Our target is a MobA-like NTP transferase domain-containing protein from Actinomycetes. The site we are looking at spans helices and a neighboring strand, where a largely nonpolar surface is bordered by charged residues.

The target sequence: MARPNSTVVVIAGDESARVVAGLDGLANVRAVPRPAGDAAEQRVRAAVAQSHAAYVVHDVDPLGDVGAAWAGFFDRTAPAGTLEVAVEAALRSLRTEAAALPDYYVVLDPDALPETRRHWWFGVLAGVSPNRVVPAAADVATVRDTIGALRSGRWWPDPPDEWLRGLGRVVPDRAVLQG

The starting design, a 94-residue minibinder: SLARSIYRILKRNARYLKDKERFLRRLERILENSDFNEIRKIYLMGRLVRRAIREARDDESYREFKDAIRRELRKRKRRLPRYVHDIFWYFLKR

This is the structural model for those sequences.
Amino acid sequence: MARPNSTVVVIAGDESARVVAGLDGLANVRAVPRPAGDAAEQRVRAAVAQSHAAYVVHDVDPLGDVGAAWAGFFDRTAPAGTLEVAVEAALRSLRTEAAALPDYYVVLDPDALPETRRHWWFGVLAGVSPNRVVPAAADVATVRDTIGALRSGRWWPDPPDEWLRGLGRVVPDRAVLQG
Amino acid sequence: SLARSIYRILKRNARYLKDKERFLRRLERILENSDFNEIRKIYLMGRLVRRAIREARDDESYREFKDAIRRELRKRKRRLPRYVHDIFWYFLKR
């Protein structure tokens, strides 16, 4: 897939839909509401490809299931195979270009998240490419300012296959997660 | 290391806190944890700073702590990775 014309930002967190909606109407931002139905990733990719805005912002996280499975695995709320299934599904979506990794994640109020979810964002995922995972208050004006300071994006470390498949081998100390 | 550099900045400026020994013990626990990568340590150090700020919100020396950290980060704007500034910006509530 050719590189998009825009810097693509995924908003992560419980308030993501509200924040994305609040960014609508800004001259340099194309805010894409989450499409209804099963083809949300494909529709978002189409919107990204068609946009001429400096930034395209949405909340359809191509690694959402992977992050949830990772957290569930280490919280003992999901069977071991759940992570491997989520990883292979995400890799299939990336390979078929049904989904693409964003240039940045903006993570809303990460300090309010459970410890394992904070570790996913600001340990595991940020460990892969720290400058691409950015914390922000769940406030539209704050997120607007955060996005406006982002440089043109670079892709994540290529290929994603290797580091995604390695997540099962990255086993954090349970004592660290409890602290 | 980057986490140790941030630790030194915070330790030097902890003189403004009334309970600096508690802050420093918590800070050292983060730094010394061999299971944390650099960004995890820096994130947790930022969180600890916000906690300290909120625990002593009416003390004038407390505002000096916050302002001193902002000054140290501004002096190092180009020397520190952008994610350090993003994390501390988030926790210090510009």

Every structure and binding effect here comes from computation rather than measurement. Residues we name with numbers above 100 are the target's, and the rest are the binder's.

At the start, the binder's helix 3 lays I39, R40 and Y43 across the target's helices, while helix 5 sets Y83 against P130 and Y90 against P110 and P135. A loop carrying D35 lies near D173. Each mutant is made from, and compared with, the best design so far, which we call the baseline.

## D35->K

D35->K may render the binder more potent than the starting design, by prediction. The aspartate puts its negative charge near the target's D173, whereas lysine only grazes V176. The gain probably comes from relieving that repulsion, and this mutant becomes the baseline.

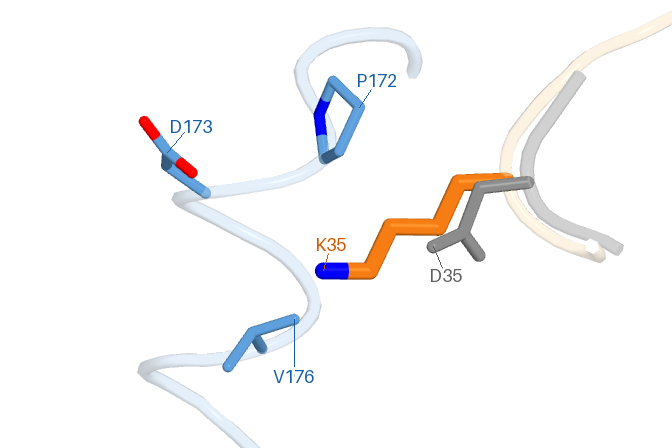
D35->K near D173 and V176, with the old side chain in gray, the new one in orange and target residues in blue. Each close-up shows one of several predicted models, with close polar atoms joined by dashes; only those that persist from model to model count as bonds in the text.

## K35->R and R40->Y

We try K35->R with R40->Y, and predicted binding rises sharply. R35 now rests against D173. On helix 3, Y40 keeps the arginine's contacts with H119 and G123, and adds packing and a backbone-to-backbone hydrogen bond with F122. F36 also reaches H119. An aromatic ring plausibly suits this patch of rings and glycine, though we cannot divide the credit. Both replacements carry forward.

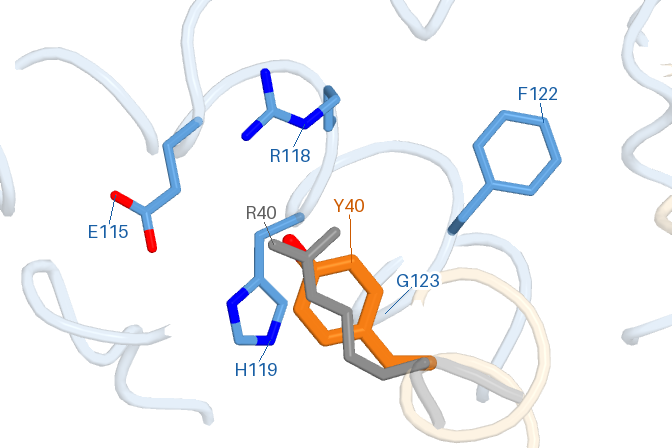
R40->Y beside the target's H119, F122 and G123.

## I39->K

For I39->K, the computed effect on binding is strongly unfavorable. Lysine touches A126 and P130 just as isoleucine does, but brings a charge onto a nonpolar patch, likely at the cost of shedding water. Elsewhere, R47 loses its salt bridge to D111 and Y83 its packing against N131, although Y90 gains a hydrogen bond to D111. We keep the baseline.

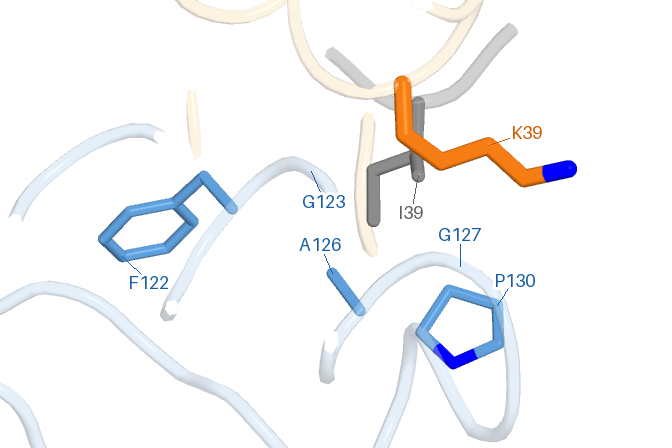
I39->K beside the target's A126 and P130.

## R26->K

R26->K is expected to leave the binder about as potent as the baseline. This position is on helix 2, where neither side chain makes lasting contact with the target, and the charge is conserved. F36 slips off D173 at no apparent cost. R26 stays.

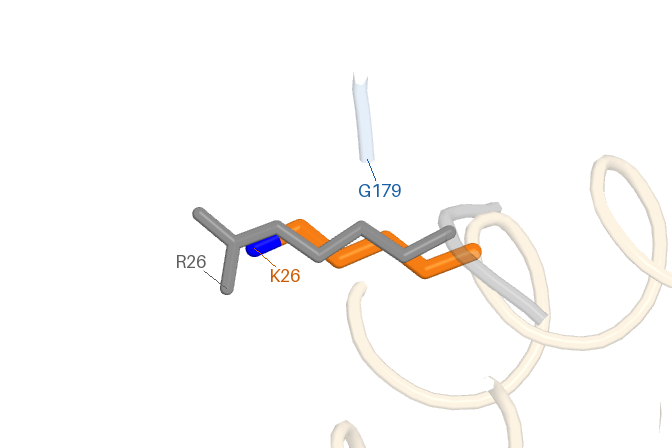
R26->K, shown with the target's G179.

## I39->A, Y43->F, D86->R and R94->E

We try I39->A, Y43->F, D86->R and R94->E together, and binding rises in the model. A39 keeps A126 but lets go of P130. F43 gives up the tyrosine's hydrogen bond to the D111 backbone, holds P110 and F122, and adds R118. On helix 5, R86 retains the contact with V134 and gains a hydrogen bond to the N131 backbone. Position 94 has no stable contact either way.

Elsewhere, R54 forms a salt bridge with D111, R47 moves its packing from D111 to R118, and R82 meets R151. No single replacement can claim the gain, and all four enter the new baseline.

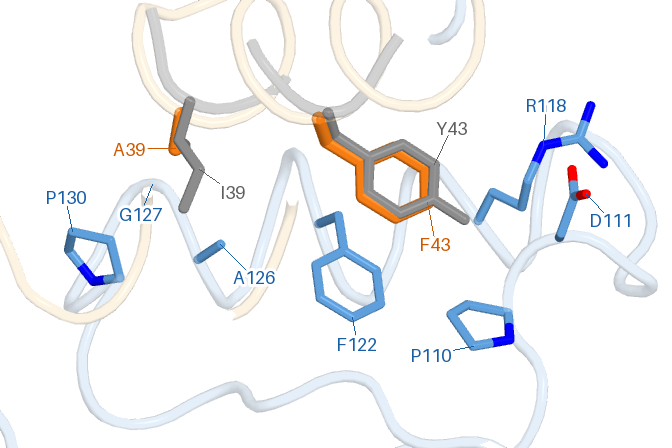
Y43->F and I39->A with the target's P110, R118, F122 and A126.

## R35->N and Y90->K

For R35->N with Y90->K, the predicted effect is strongly unfavorable. In the baseline, R35 forms a salt bridge with D173, while Y90 nestles among D109, P110, D111, P135 and A136 and hydrogen-bonds to the D111 backbone. The mutant cannot be placed reliably, so its contacts are unknown. Losing the ring between those prolines is a likely cause, though this pair does not isolate it. Neither replacement is kept.

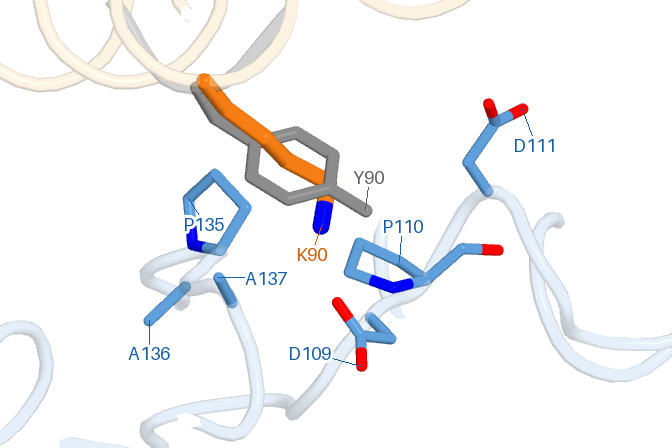
Y90->K, with the mutant laid onto the baseline's pose, near the target's P110, D111 and P135.

## R35->L

R35->L may leave the binder about equally potent, according to the model. Leucine still lies against D173 but cannot form the salt bridge, which suggests that this charge pair is worth little, as is common for exposed ones. The baseline keeps R35.

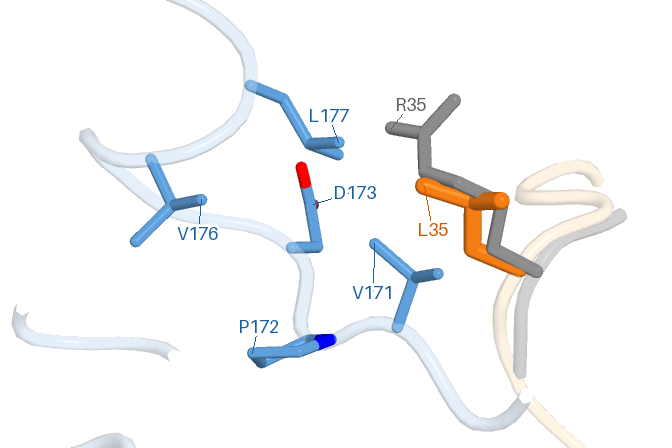
R35->L near the target's V171, D173 and V176.

## R35->K, F43->L, R86->L and F91->N

We try R35->K, F43->L, R86->L and F91->N, and modelled binding drops steeply. These replacements remove the F43 ring from P110, R118 and F122, the F91 ring from D111, and the arginines that meet D173 and N131. No trustworthy pose emerges. The lost aromatic packing is a reasonable suspect, but we cannot apportion the blame, and the baseline stands.

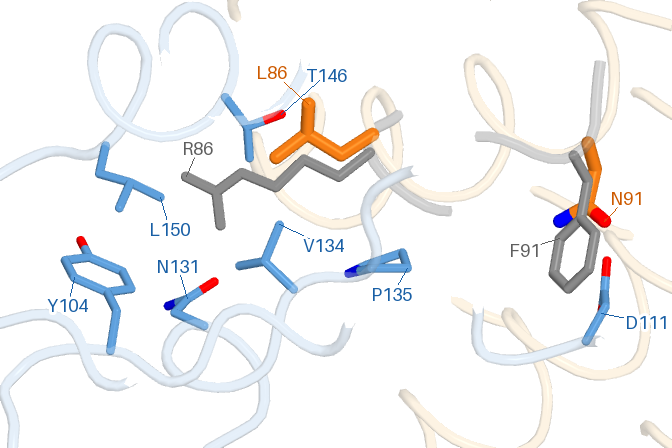
R86->L and F91->N with the target's D111, N131 and V134.

## R35->H, F43->Y, R86->I and Y90->F

Together, R35->H, F43->Y, R86->I and Y90->F have an unfavorable computed effect. The binder shifts on the target. H35 meets H119 in place of D173, Y43 leaves R118 and F122 for P135 and A136, I86 moves to D145, and F90 lies against A137. The salt bridge from R54 to D111 also goes. Perhaps the hydrogen bonds of R86 and Y90 help hold helix 5 in register. We carry none of this forward.

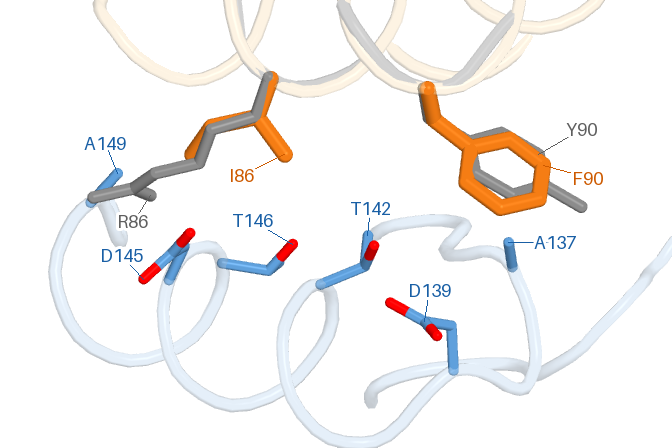
Y90->F and R86->I, with the old binder laid onto the new pose, near the target's A137 and D145.

## A39->N

A39->N is predicted to leave potency roughly where it is. Asparagine keeps A126, hydrogen-bonds to its backbone and reaches P130. Meanwhile, Y83 trades N131 for F122 and A126, and R35 loses its salt bridge. Gains and losses may cancel, so a neutral polar group seems acceptable here. A39 stays.

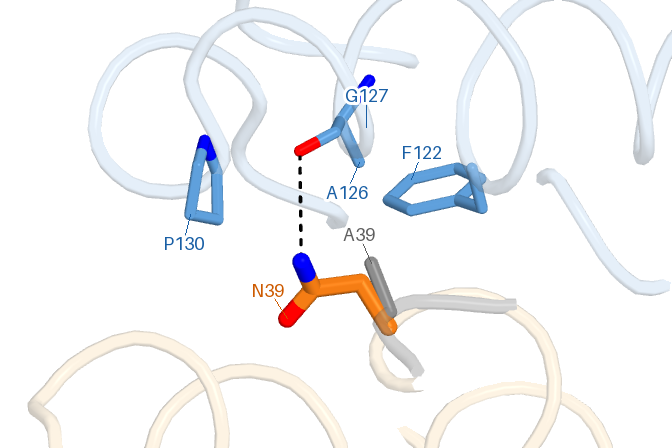
A39->N beside the target's A126 and P130.

## R35->F

We try R35->F, and binding holds steady in the model. The salt bridge to D173 disappears, and the ring merely brushes V171. As with leucine, this suggests that avoiding a negative charge at position 35 matters more than supplying a positive one. The baseline is unchanged.

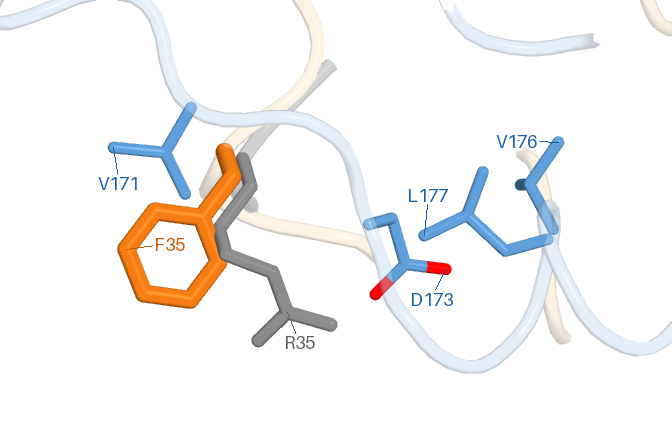
R35->F near the target's V171 and D173.

## F36->Y and R82->K

For F36->Y with R82->K, the predicted effect is essentially null. In the loop, either ring leans on H119. On helix 5, lysine loses the packing against R151 but still holds a like charge near it. Y40 picks up R118, and R35 loses its salt bridge. Both conservative replacements appear tolerated, and neither is kept.

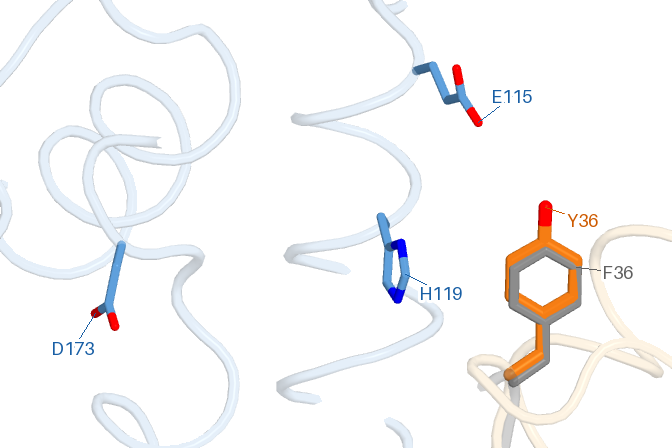
F36->Y with the target's E115, H119 and D173.

## F91->G

F91->G may render the binder far less potent, by prediction. Phenylalanine lies against D111, and with glycine the binder finds no dependable placement. Glycine both removes the side chain and tends to destabilize helices, so the cost could lie in the interface, in helix 5 itself, or in both. F91 stays.

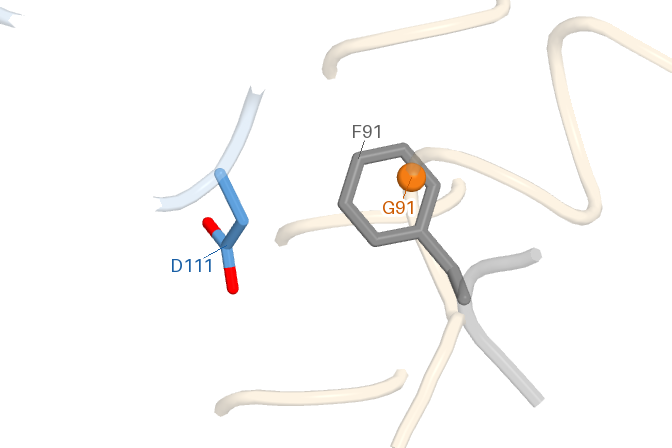
F91->G, with the mutant laid onto the baseline's pose, beside the target's D111.

## Y90->R

We try Y90->R, and computed binding falls sharply. The pose is again too uncertain to read, but this time the replacement stands alone. Arginine can donate hydrogen bonds and might seem a match for D109 and D111, yet it apparently cannot stand in for a ring seated against P110 and P135. That also fits the earlier lysine mutant, and we keep Y90.

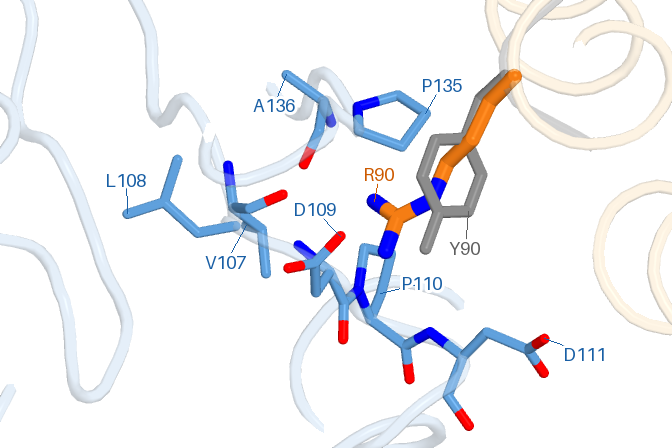
Y90->R, with the mutant laid onto the baseline's pose, among the target's D109, P110, D111 and P135.

## R35->F, A39->P, Y83->W and I87->L

The combination of R35->F, A39->P, Y83->W and I87->L has about no net effect on predicted binding. F35 only skims V171 and D173, while P39 covers both A126 and P130. W83 stays against P130 and N131 without the backbone hydrogen bond. L87 settles onto F122 and P135, where isoleucine hardly reaches P135. This added packing may offset the bonds that R54 and Y90 lose with D111. The baseline stays.

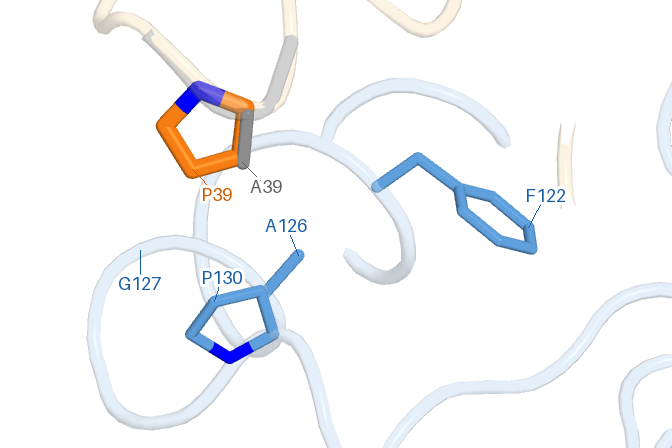
A39->P beside the target's A126 and P130.

## F43->Q and R82->S

F43->Q with R82->S is expected to make the binder much less potent. Glutamine keeps F122 but loses P110 and R118, and serine makes only glancing contact with N131 and R151. R47 regains its packing against D111. Losing the ring at position 43 seems the likelier cause, though the serine may contribute. Neither replacement is kept.

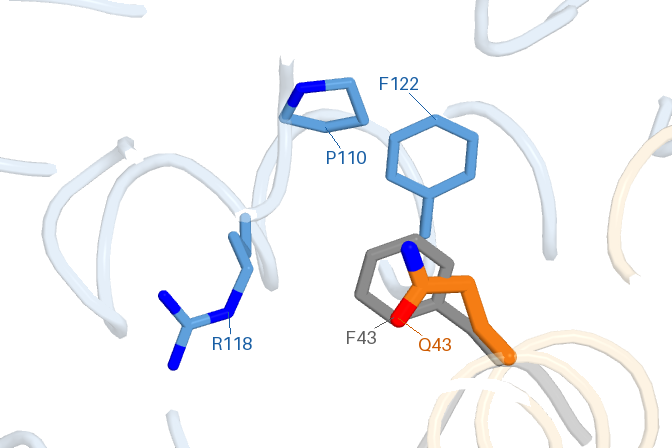
F43->Q with the target's P110, R118 and F122.

## R35->Y, Y40->W, F43->W and R50->L

We try R35->Y, Y40->W, F43->W and R50->L, and binding drops in the model. The tryptophans reach further, W40 to R118 and W43 to P135. But Y35 has no lasting contact, L50 on helix 3 cannot make the arginine's salt bridge to D111, and R54 loses its bridge too. The lost charge pairing, the added bulk, or both may outweigh the extra contact. The baseline holds.

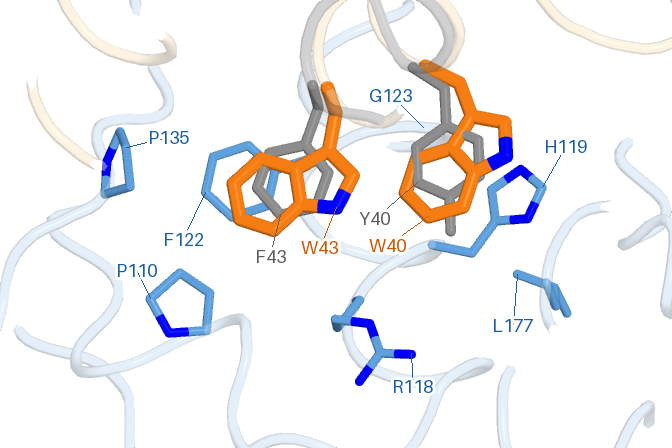
Y40->W and F43->W with the target's R118, H119, F122 and P135.

## The design and its interface

The best design overall is the fifth mutant, which is predicted to bind far better than the start. It carries D35->R, I39->A, R40->Y, Y43->F, D86->R and R94->E.

Its sequence: SLARSIYRILKRNARYLKDKERFLRRLERILENSRFNEAYKIFLMGRLVRRAIREARDDESYREFKDAIRRELRKRKRRLPRYVHRIFWYFLKE

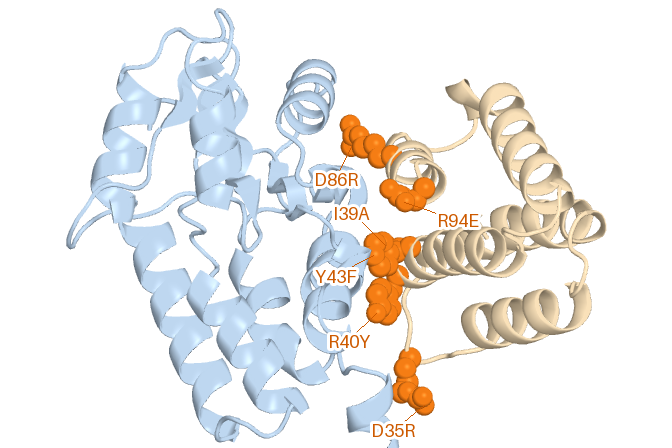
The whole final complex, with the target in pale blue, the binder in pale orange and side chains that differ from the start as orange spheres.

So what does this target want? The predictions favor aromatic side chains on helices 3 and 5. The clearest cases are Y90, against P110 and P135, and F91, against D111, since a single replacement at either is very costly. Y40 on H119, F122 and G123, and F43 on P110, R118 and F122, are also favored, though that evidence comes from combined replacements. The same caution applies to the arginines around this core, with R47, R50 and R54 pairing with D111, and R86 reaching the N131 backbone.

At the edges, the predictions accept several uncharged side chains at position 39, and either basic or nonpolar ones at 35. They argue against aspartate at 35, lysine at 39, a basic residue at 90, glycine at 91 and, less certainly, giving up the ring at 43.